Tuning a minibinder against a lytic transglycosylase domain

The starting design is a 94-residue minibinder that rests its sheet and second helix against a lytic transglycosylase domain-containing protein from the Terrabacteria group. Every structure and outcome here comes from computer prediction, and none is confirmed by experiment.

Target sequence: MIVPPTSDVLLGYYRESQQSSGVQWQYLAAINLIETNMGRIQGLSSAGAQGPMQFMPATWASYGRGDVNNPRDAILAAGRYLHAHGGPQNMTRAIYAYNPSWLYVRAVQLYAKQMFDDPHAFLGYYNWQVYVQTTKGEVLLPEGFTG

Starting binder: MHIFVEIDDGEVTVSVPNLEPEKFEKLREVVLRYLARLGVFVDGSETVPVPLERLLSVRREFQRELERIGFRFPRVILLVDEDFRVEDVLISAR

A model of the two together, with the target as the first chain:
């Protein structure tokens, strides 16, 4: 694992991506968290996905500018990708395009909802805090610590 | 990669793209063993609630076992209802 950007720097990248794509920063942060623990996890996936936002090479060729391993470039590319696939108007469709699983979509939306609803949630997730909230019968149990 | 563990009326489906058959069998065995400790049974029994502290400790052990069988940086995300019954599991790993 590597040291990620500071929380303020990451938030700046998410907000820059929101400004250019219209995709709300909470969704970008949720995807970054699920994919690589906000860039802490390095290396290719078994399928060859790259960088902190886990782009397949063909997808990076279409939406990437700069370096797939650079957090800012990857977060901006993710905003472009989600916008091209229906964001911000239809985030369910856009997230499904990112990973075609309704479980993935639900996980991203639950993390994003926490960050929409609680101004401390982003920093809580960035600091690996256990965060539990009941939402109409389903609660996401995020990672606390990794070994 | 993402490993999707979907639980529906005592049936468990483990979905992951492009995994070697031998590694998939090890994965499925580990998933079923840890689901039982999370209150999820494949015998038609209803999922039982598990106290939050136990969910967290079993999740840590589950992540360690995923590492032992060859998954890098495993993170187990438990989707639970308001009584802490596990409804689905998303596993992120390299």
């Amino acid at each position: 694992m590597i040291v990620p950007p500071t929380s303020d720097v990451l938030l700046g990248y998410y907000r820059e991506s929101q400004q250019s794509s219209g995709v709300q920063w909470q969704y970008l942060a949720a995807i970054n968290l699920i994919e690589t623990n906000m860039g802490r996890i390095q290396g290719l996936s078994s399928a060859g996905a790259q960088g902190p936002m886990q782009f397949m090479p063909a997808t990076w060729a279409s939406y990437g500018r700069g370096d797939v391993n650079n957090p800012r470039d990857a977060i901006l590319a993710a905003g472009r990708y989600l916008h091209a696939h229906g964001g911000p108007q239809n985030m369910t469709r856009a997230i499904y395009a990112y990973n075609p699983s309704w479980l993935y979509v639900r996980a991203v939306q639950l993390y994003a909802k926490q960050m929409f609803d609680d101004p401390h949630a982003f920093l809580g997730y960035y600091n690996w805090q256990v965060y539990v909230q009941t939402t109409k019968g389903e609660v996401l149990l995020p990672e606390g610590f990794t070994g | 990669m993402h490993i999707f563990v979907e639980i529906d009326d005592g049936e468990v489906t483990v979905s992951v793209p492009n995994l070697e058959p031998e590694k998939f069998e090890k994965l499925r065995e580990v998933v079923l063993r840890y689901l039982a400790r999370l209150g999820v049974f494949v015998d038609g029994s209803e999922t039982v609630p598990v106290p939050l502290e136990r969910l967290l400790s079993v999740r840590r052990e589950f992540q360690r076992e995923l590492e032992r069988i060859g998954f890098r940086f495993p993170r187990v995300i438990l989707l639970v209802d308001e009584d802490f019954r596990v409804e689905d599991v998303l596993i992120s790993a390299r």

The binder's third strand pairs with a target strand, with backbone hydrogen bonds from binder L78 and V80 to target L141 and V139. Binder L52, L55, L56 and R59 approach this region from the second helix. Binder H2, F4, L79, D88 and L90 meet the target helix around L103, while binder F73, R75 and R94 gather around target I41.

Each round applies mutations to the working design, the best binder so far. Mutated positions always belong to the binder.

Round 1. How does R59->E + D81->E + E87->R affect affinity for the target?

Result: Predicted affinity falls sharply, and no reliable pose emerges. In the starting design, R59 hydrogen-bonds to the backbone of target L141 and P142 and lies against target E143. Glutamate cannot donate those bonds and brings like charge toward E143. That may outweigh any benefit from removing the binder's negative charge near target E138, though the mutations are not tested separately.

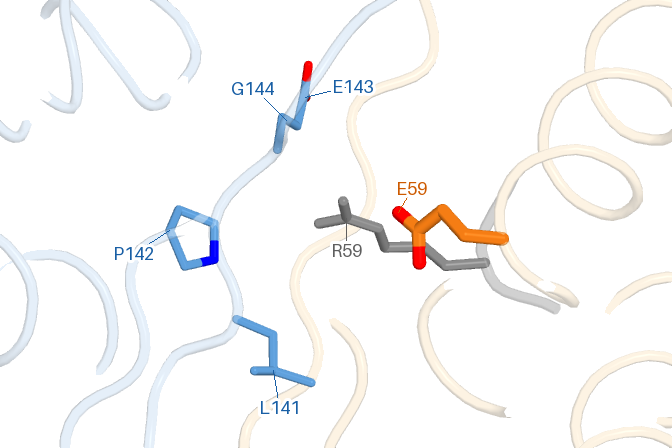
R59->E is overlaid on the earlier pose near target L141, P142 and E143, with the old side chain gray, the new one orange and target residues blue. The close-ups each come from a single predicted structure, whose polar contacts are dashed; the discussion ignores those that don't recur across predictions.

Round 2. What would you expect from H2->S + L78->Q + R94->K?

Result: Expect much weaker binding, as the complex cannot be modelled with confidence. Binder H2 rests on target Y104, L78 on target L141, and R94 on target I41, with a hydrogen bond to the target's G43 backbone. Serine offers less surface and lysine changes the bonding geometry. Glutamine could keep the strand pairing but puts a polar group against a leucine.

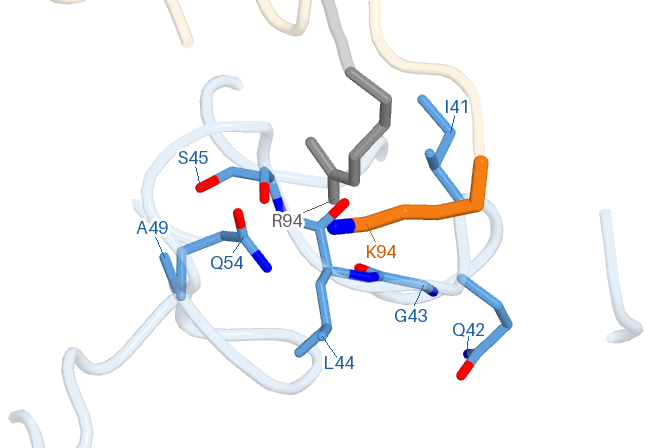
R94->K is overlaid on the earlier pose near target I41 and G43.

Round 3. Does L56->Y + R75->L + D81->G bind more tightly than the working design?

Result: No, predicted binding is greatly diminished, with no dependable pose. Binder R75 donates hydrogen bonds to the backbone of target L33 and I34 and forms a salt bridge with target E143. Leucine can do neither. Tyrosine might also crowd target V130, where L56 sits.

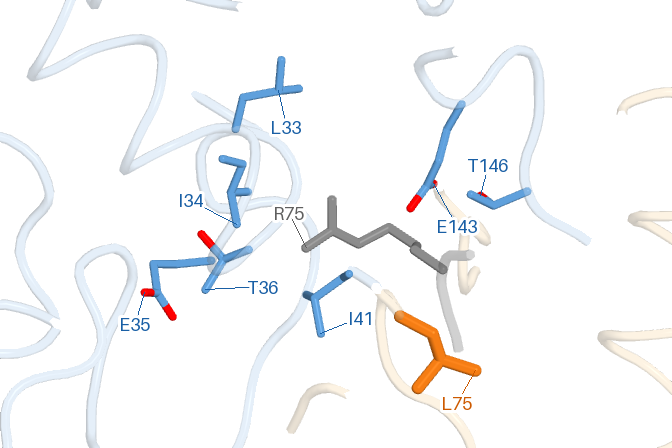
R75->L is overlaid on the earlier pose near target L33, I34 and E143.

Round 4. What is the effect of L52->N + R75->Y + D88->N on affinity?

Result: Computed affinity drops steeply, and the binder's placement is unresolved. The mutations remove the charges that pair with target E143 and R106. Asparagine at 52 also replaces a leucine nestled against target V132 and L141, so several losses may add up.

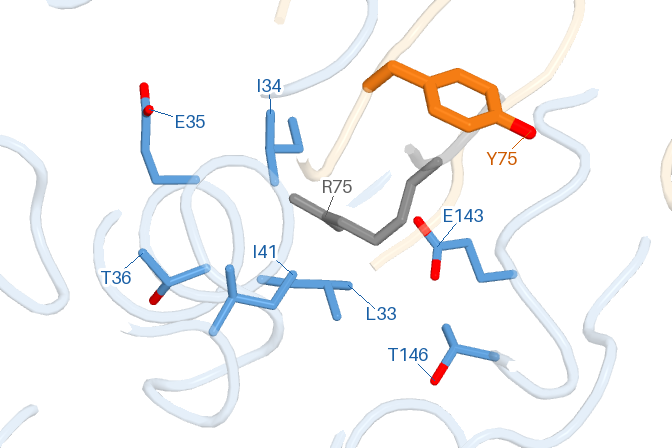
R75->Y is overlaid on the earlier pose near target I34, I41 and E143.

Round 5. What should happen with F4->P + T47->V + R75->M?

Result: Expect far weaker binding, with no trustworthy pose. Binder F4 covers target S101, L103 and Y104. Proline gives up that ring and tends to disrupt strands. Methionine has much of arginine's reach but lacks its charge and hydrogen-bond donors. Binder T47 has no stable contact to lose.

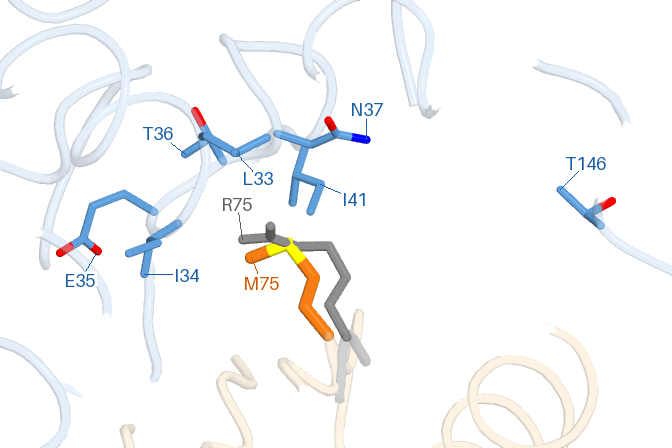
R75->M is shown near target L33, I34 and I41.

Round 6. Does H2->Y + L79->S + V80->Y enhance affinity?

Result: No, the prediction is much poorer and yields no convincing complex. Binder L79 lies among target L103, L110 and L140, a hydrophobic patch that serine would probably leave unfilled. Tyrosine at 80 may be too bulky beside target V139 and L141. The effect of tyrosine at 2 cannot be separated from these.

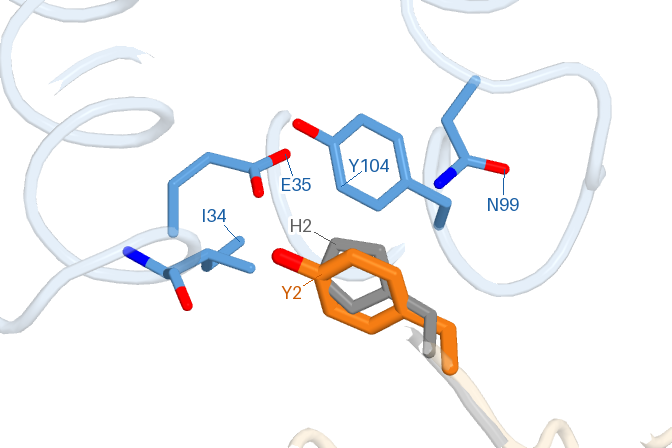
H2->Y is overlaid on the earlier pose near target E35 and Y104.

Round 7. How does affinity respond to F73->G + R75->M + R94->H?

Result: Predicted affinity decreases greatly, and no pose is reliable. All three original side chains touch target I41, so stripping away one ring and replacing both arginines plausibly undermines that area. Every variant lacking R75 has fared badly, although each carries other mutations too.

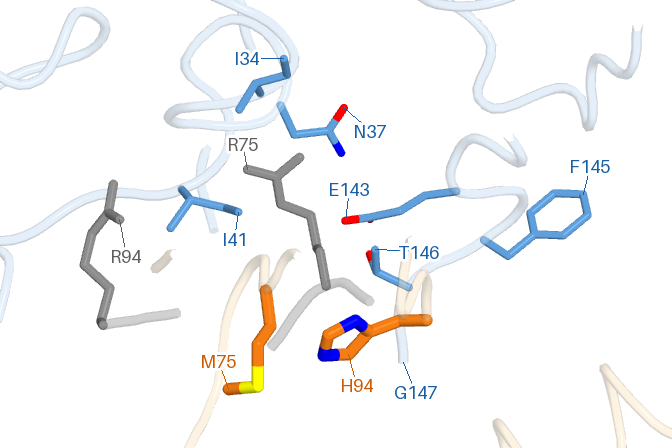
R94->H and R75->M are overlaid on the earlier pose near target I34, I41 and E143.

Round 8. What would you expect from L52->R + F73->Y + R94->F?

Result: Expect much stronger binding, and this variant becomes the working design. Binder F94 gives up arginine's hydrogen bond but spreads across target I41, L44, S45 and Q54. Y73 keeps the contacts with target M1 and I41, while R52 retains target V132 but leaves L141. Elsewhere, binder I77 gains target I34, and R59 loses its bond to target L141 for now. The broad footprint of F94 is an appealing explanation, but the gain belongs to the combination.

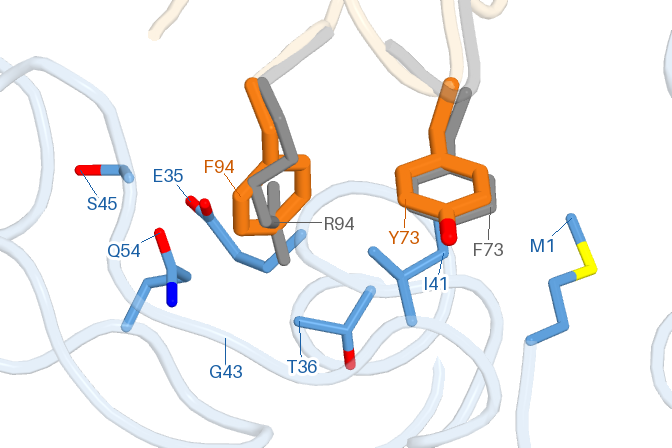
R94->F and F73->Y are shown near target M1, I41, S45 and Q54.

Round 9. Is affinity enhanced by M1->Q + E6->I + Y73->F?

Result: No, it is predicted to be far lower, with no credible pose. Binder M1 only grazes target S45 and S46, and binder E6 only grazes target L103. Phenylalanine at 73 already reaches target M1 and I41 in the starting design. The contacts do not explain this drop.

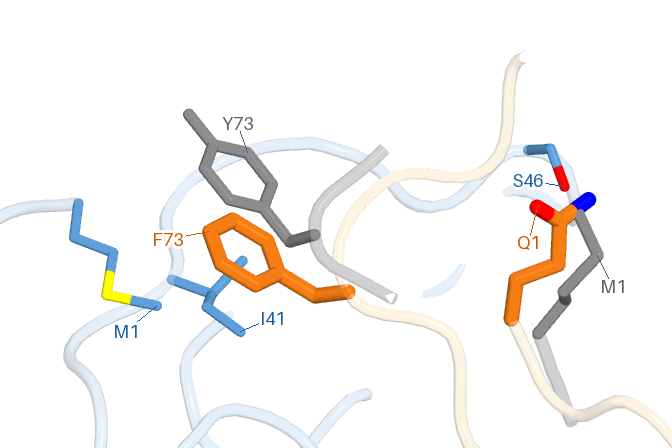
Y73->F and M1->Q are overlaid on the earlier pose near target M1, I41 and S46.

Round 10. What does E20->P + E53->S + I77->H do to affinity?

Result: Predicted affinity increases, and all three mutations are carried forward. Like isoleucine, binder H77 sits against target I34 and Y111, but it adds a hydrogen bond to Y111. A polar ring seems well suited to a spot offering both hydrophobic surface and a hydroxyl. Binder F94 gains target T36, while binder L90 leaves target L103. Positions 20 and 53 make no lasting contact, though they could contribute indirectly.

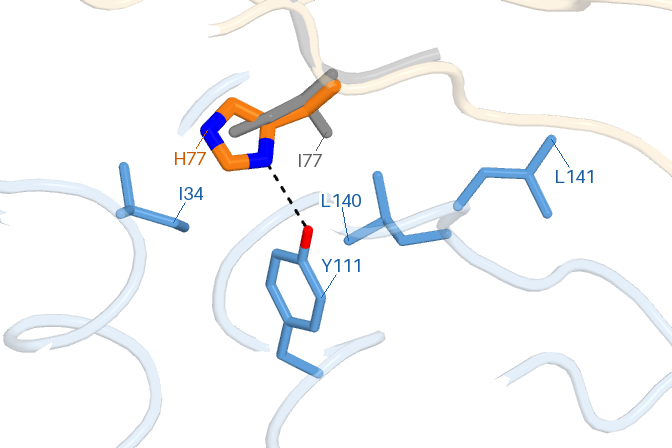
I77->H is shown near target I34 and Y111.

Round 11. What would you anticipate from V5->T + R59->V + E87->Q?

Result: Expect much weaker binding and a shifted pose. Valine cannot make R59's bonds to the backbone of target L141 and P142, and it loses steady contact. Glutamine removes the salt bridge that E87 now forms with target R106. Position 5 remains marginal. Binder R52 picks up the target's L141 backbone and V80 pairs with target Q133, but binder F4 leaves target Y104 and L79 leaves target L103. The new bonds apparently do not compensate.

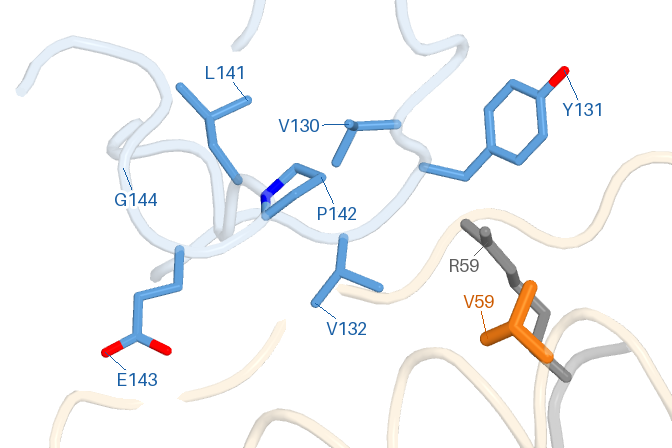
R59->V is shown near target L141, P142 and E143.

Round 12. Does F4->W + L56->W + V89->I improve on the working design?

Result: No, modelled binding is greatly diminished. Binder W4 hydrogen-bonds to target S101 and keeps L103 but loses Y104. W56 trades target V130 and L141 for G144 and T146, and position 89 loses its faint touch on target L103. The larger rings seem unable to occupy their predecessors' places.

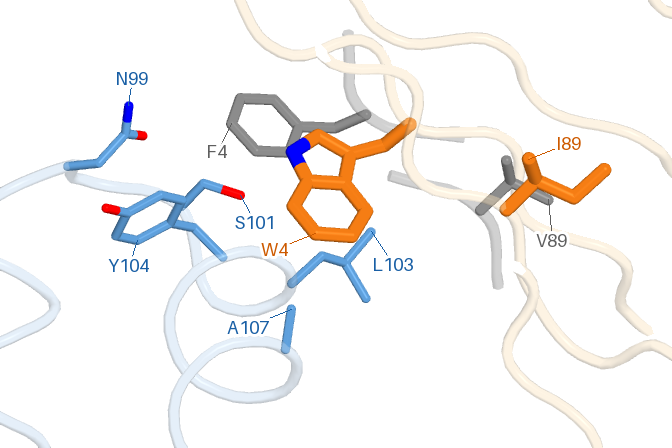
F4->W and V89->I are shown near target S101, L103 and Y104.

Round 13. How does L78->D + V89->R + F94->Y change affinity?

Result: Computed affinity decreases sharply, leaving no reliable pose. Aspartate would put a charge against target L141, in the paired strands, which is a likely liability. Arginine at 89 could be unwelcome near target R106. Whether position 94 has room for a hydroxyl remains unknown.

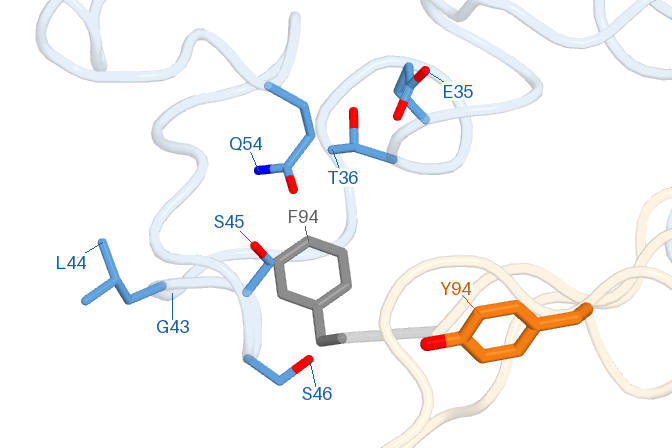
F94->Y is overlaid on the earlier pose near target T36, L44, S45 and Q54.

Round 14. What would you expect from Y73->F + F84->Y + E87->D?

Result: Expect roughly unchanged binding, so the working design stays. Binder F73 keeps target I41 and regains target M1, while Y84 moves from target V132 to L141. The shorter D87 loses the salt bridge to target R106 and stays near the like charge of target E138. Binder R59 settles against target L141 and P142. These changes may be small or may offset one another, but they suggest that Y73->F alone does not account for round 9.

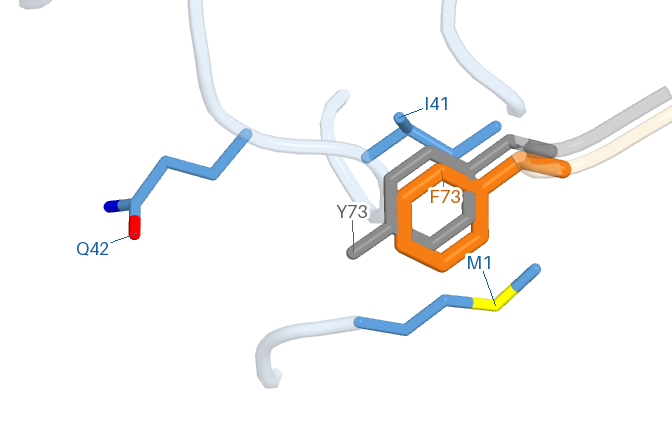
Y73->F is shown near target M1, I41 and Q42.

Round 15. Does H2->N + V89->A + F94->S strengthen binding?

Result: No, predicted binding is far weaker, and the pose is uncertain. Binder H2 now hydrogen-bonds to target E35 as well as resting on Y104, and F94 covers the target surface around T36, I41 to S45, and Q54. Small polar side chains probably cannot replace either ring. V89 has little contact to lose.

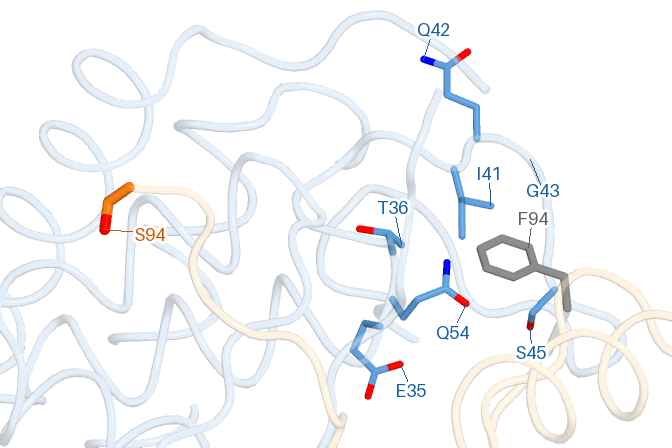
F94->S is overlaid on the earlier pose near target T36, I41 and Q54.

Round 16. What is the effect on affinity of R52->P + R59->Q + R72->N?

Result: Predicted affinity falls steeply, and the binder shifts. None of the new side chains holds a steady contact. Gone are R52's bond to the backbone of target V130, R59's bonds to target L141 and P142, and R72's light touch on target L44. Proline may distort the helix, and glutamine, though a donor, lacks arginine's reach and charge. Binder R75 and L79 lose contacts too.

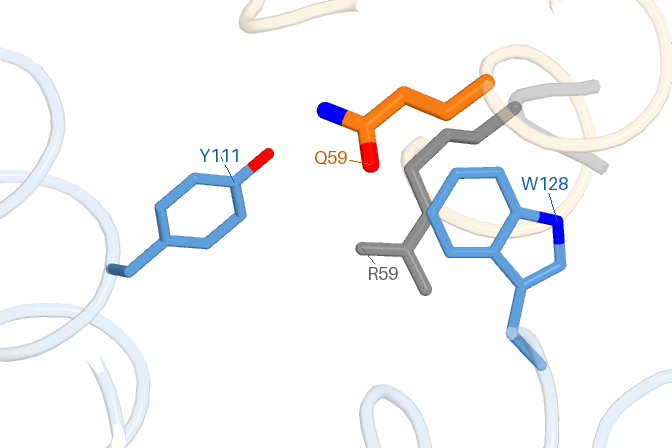
R59->Q is shown with the old binder overlaid on the new pose, near target Y111 and W128.

Round 17. What should follow from Q63->R + L78->N + F94->W?

Result: Expect much weaker binding, with the binder displaced. W94 still covers most of the same target loop, but N78 loses both the backbone pairing and the side-chain contact with target L141. Binder R63 loses glutamine's slight contact with target E143, and binder R52, L56 and F84 come away from target V130 and V132. Losing L78 is a plausible cause, consistent with the poor variants carrying glutamine or aspartate there.

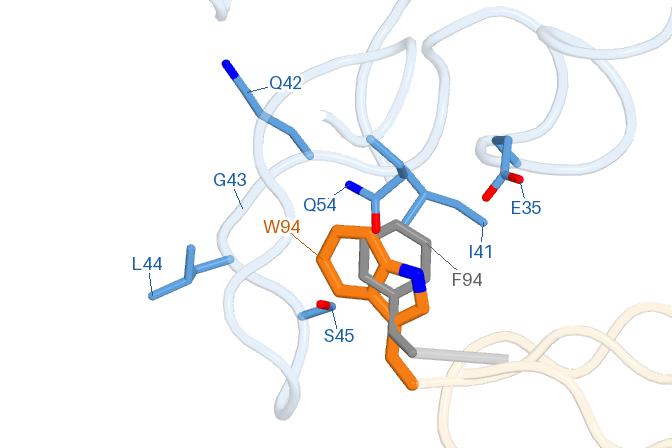
F94->W is shown near target I41, Q42, L44 and Q54.

The best design overall comes from round 10 and carries E20->P + L52->R + E53->S + F73->Y + I77->H + R94->F. Its interface is modelled with confidence, and it is predicted to bind far better than the start.

Final binder: MHIFVEIDDGEVTVSVPNLPPEKFEKLREVVLRYLARLGVFVDGSETVPVPRSRLLSVRREFQRELERIGFRYPRVHLLVDEDFRVEDVLISAF

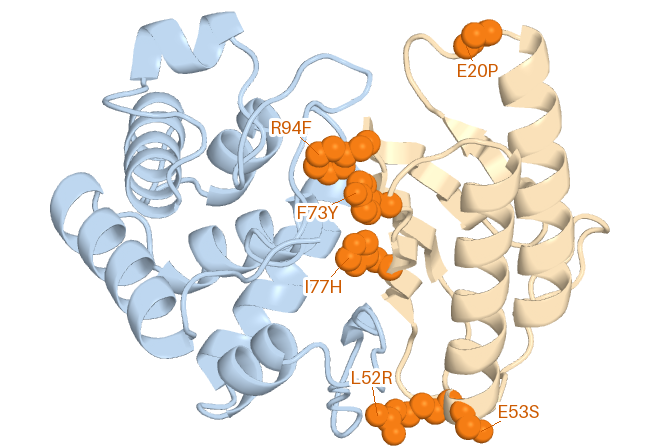
The final complex shows the target in pale blue, the binder in pale orange and the side chains that differ from the start as orange spheres.

What does this target want? Since mutations always come in groups, the preference at each position is an inference. The predictions favor a binder strand paired with target V139 and L141, with modest hydrophobic side chains at binder 78, 79 and 80, supported by leucines at 55 and 56. They favor arginines at binder 59 and 75 to reach exposed target backbone near P142 and I34, and they accommodate another at 52.

Rings suit the surrounding surfaces: binder H2 and F4 on target Y104, H77 bonding to target Y111, phenylalanine or tyrosine at 73 beside target I41, and F94 across the neighboring target loop. The best design also keeps acidic side chains at binder 87 and 88 facing target R106, although the salt bridge from 87 appears dispensable.

The predictions argue against polar or charged replacements at binder 78 and 79, giving up R59 or R75, shrinking the rings at 2 and 94, adding bulk at 4, 56 or 80, and placing proline within the contacting strand or helix.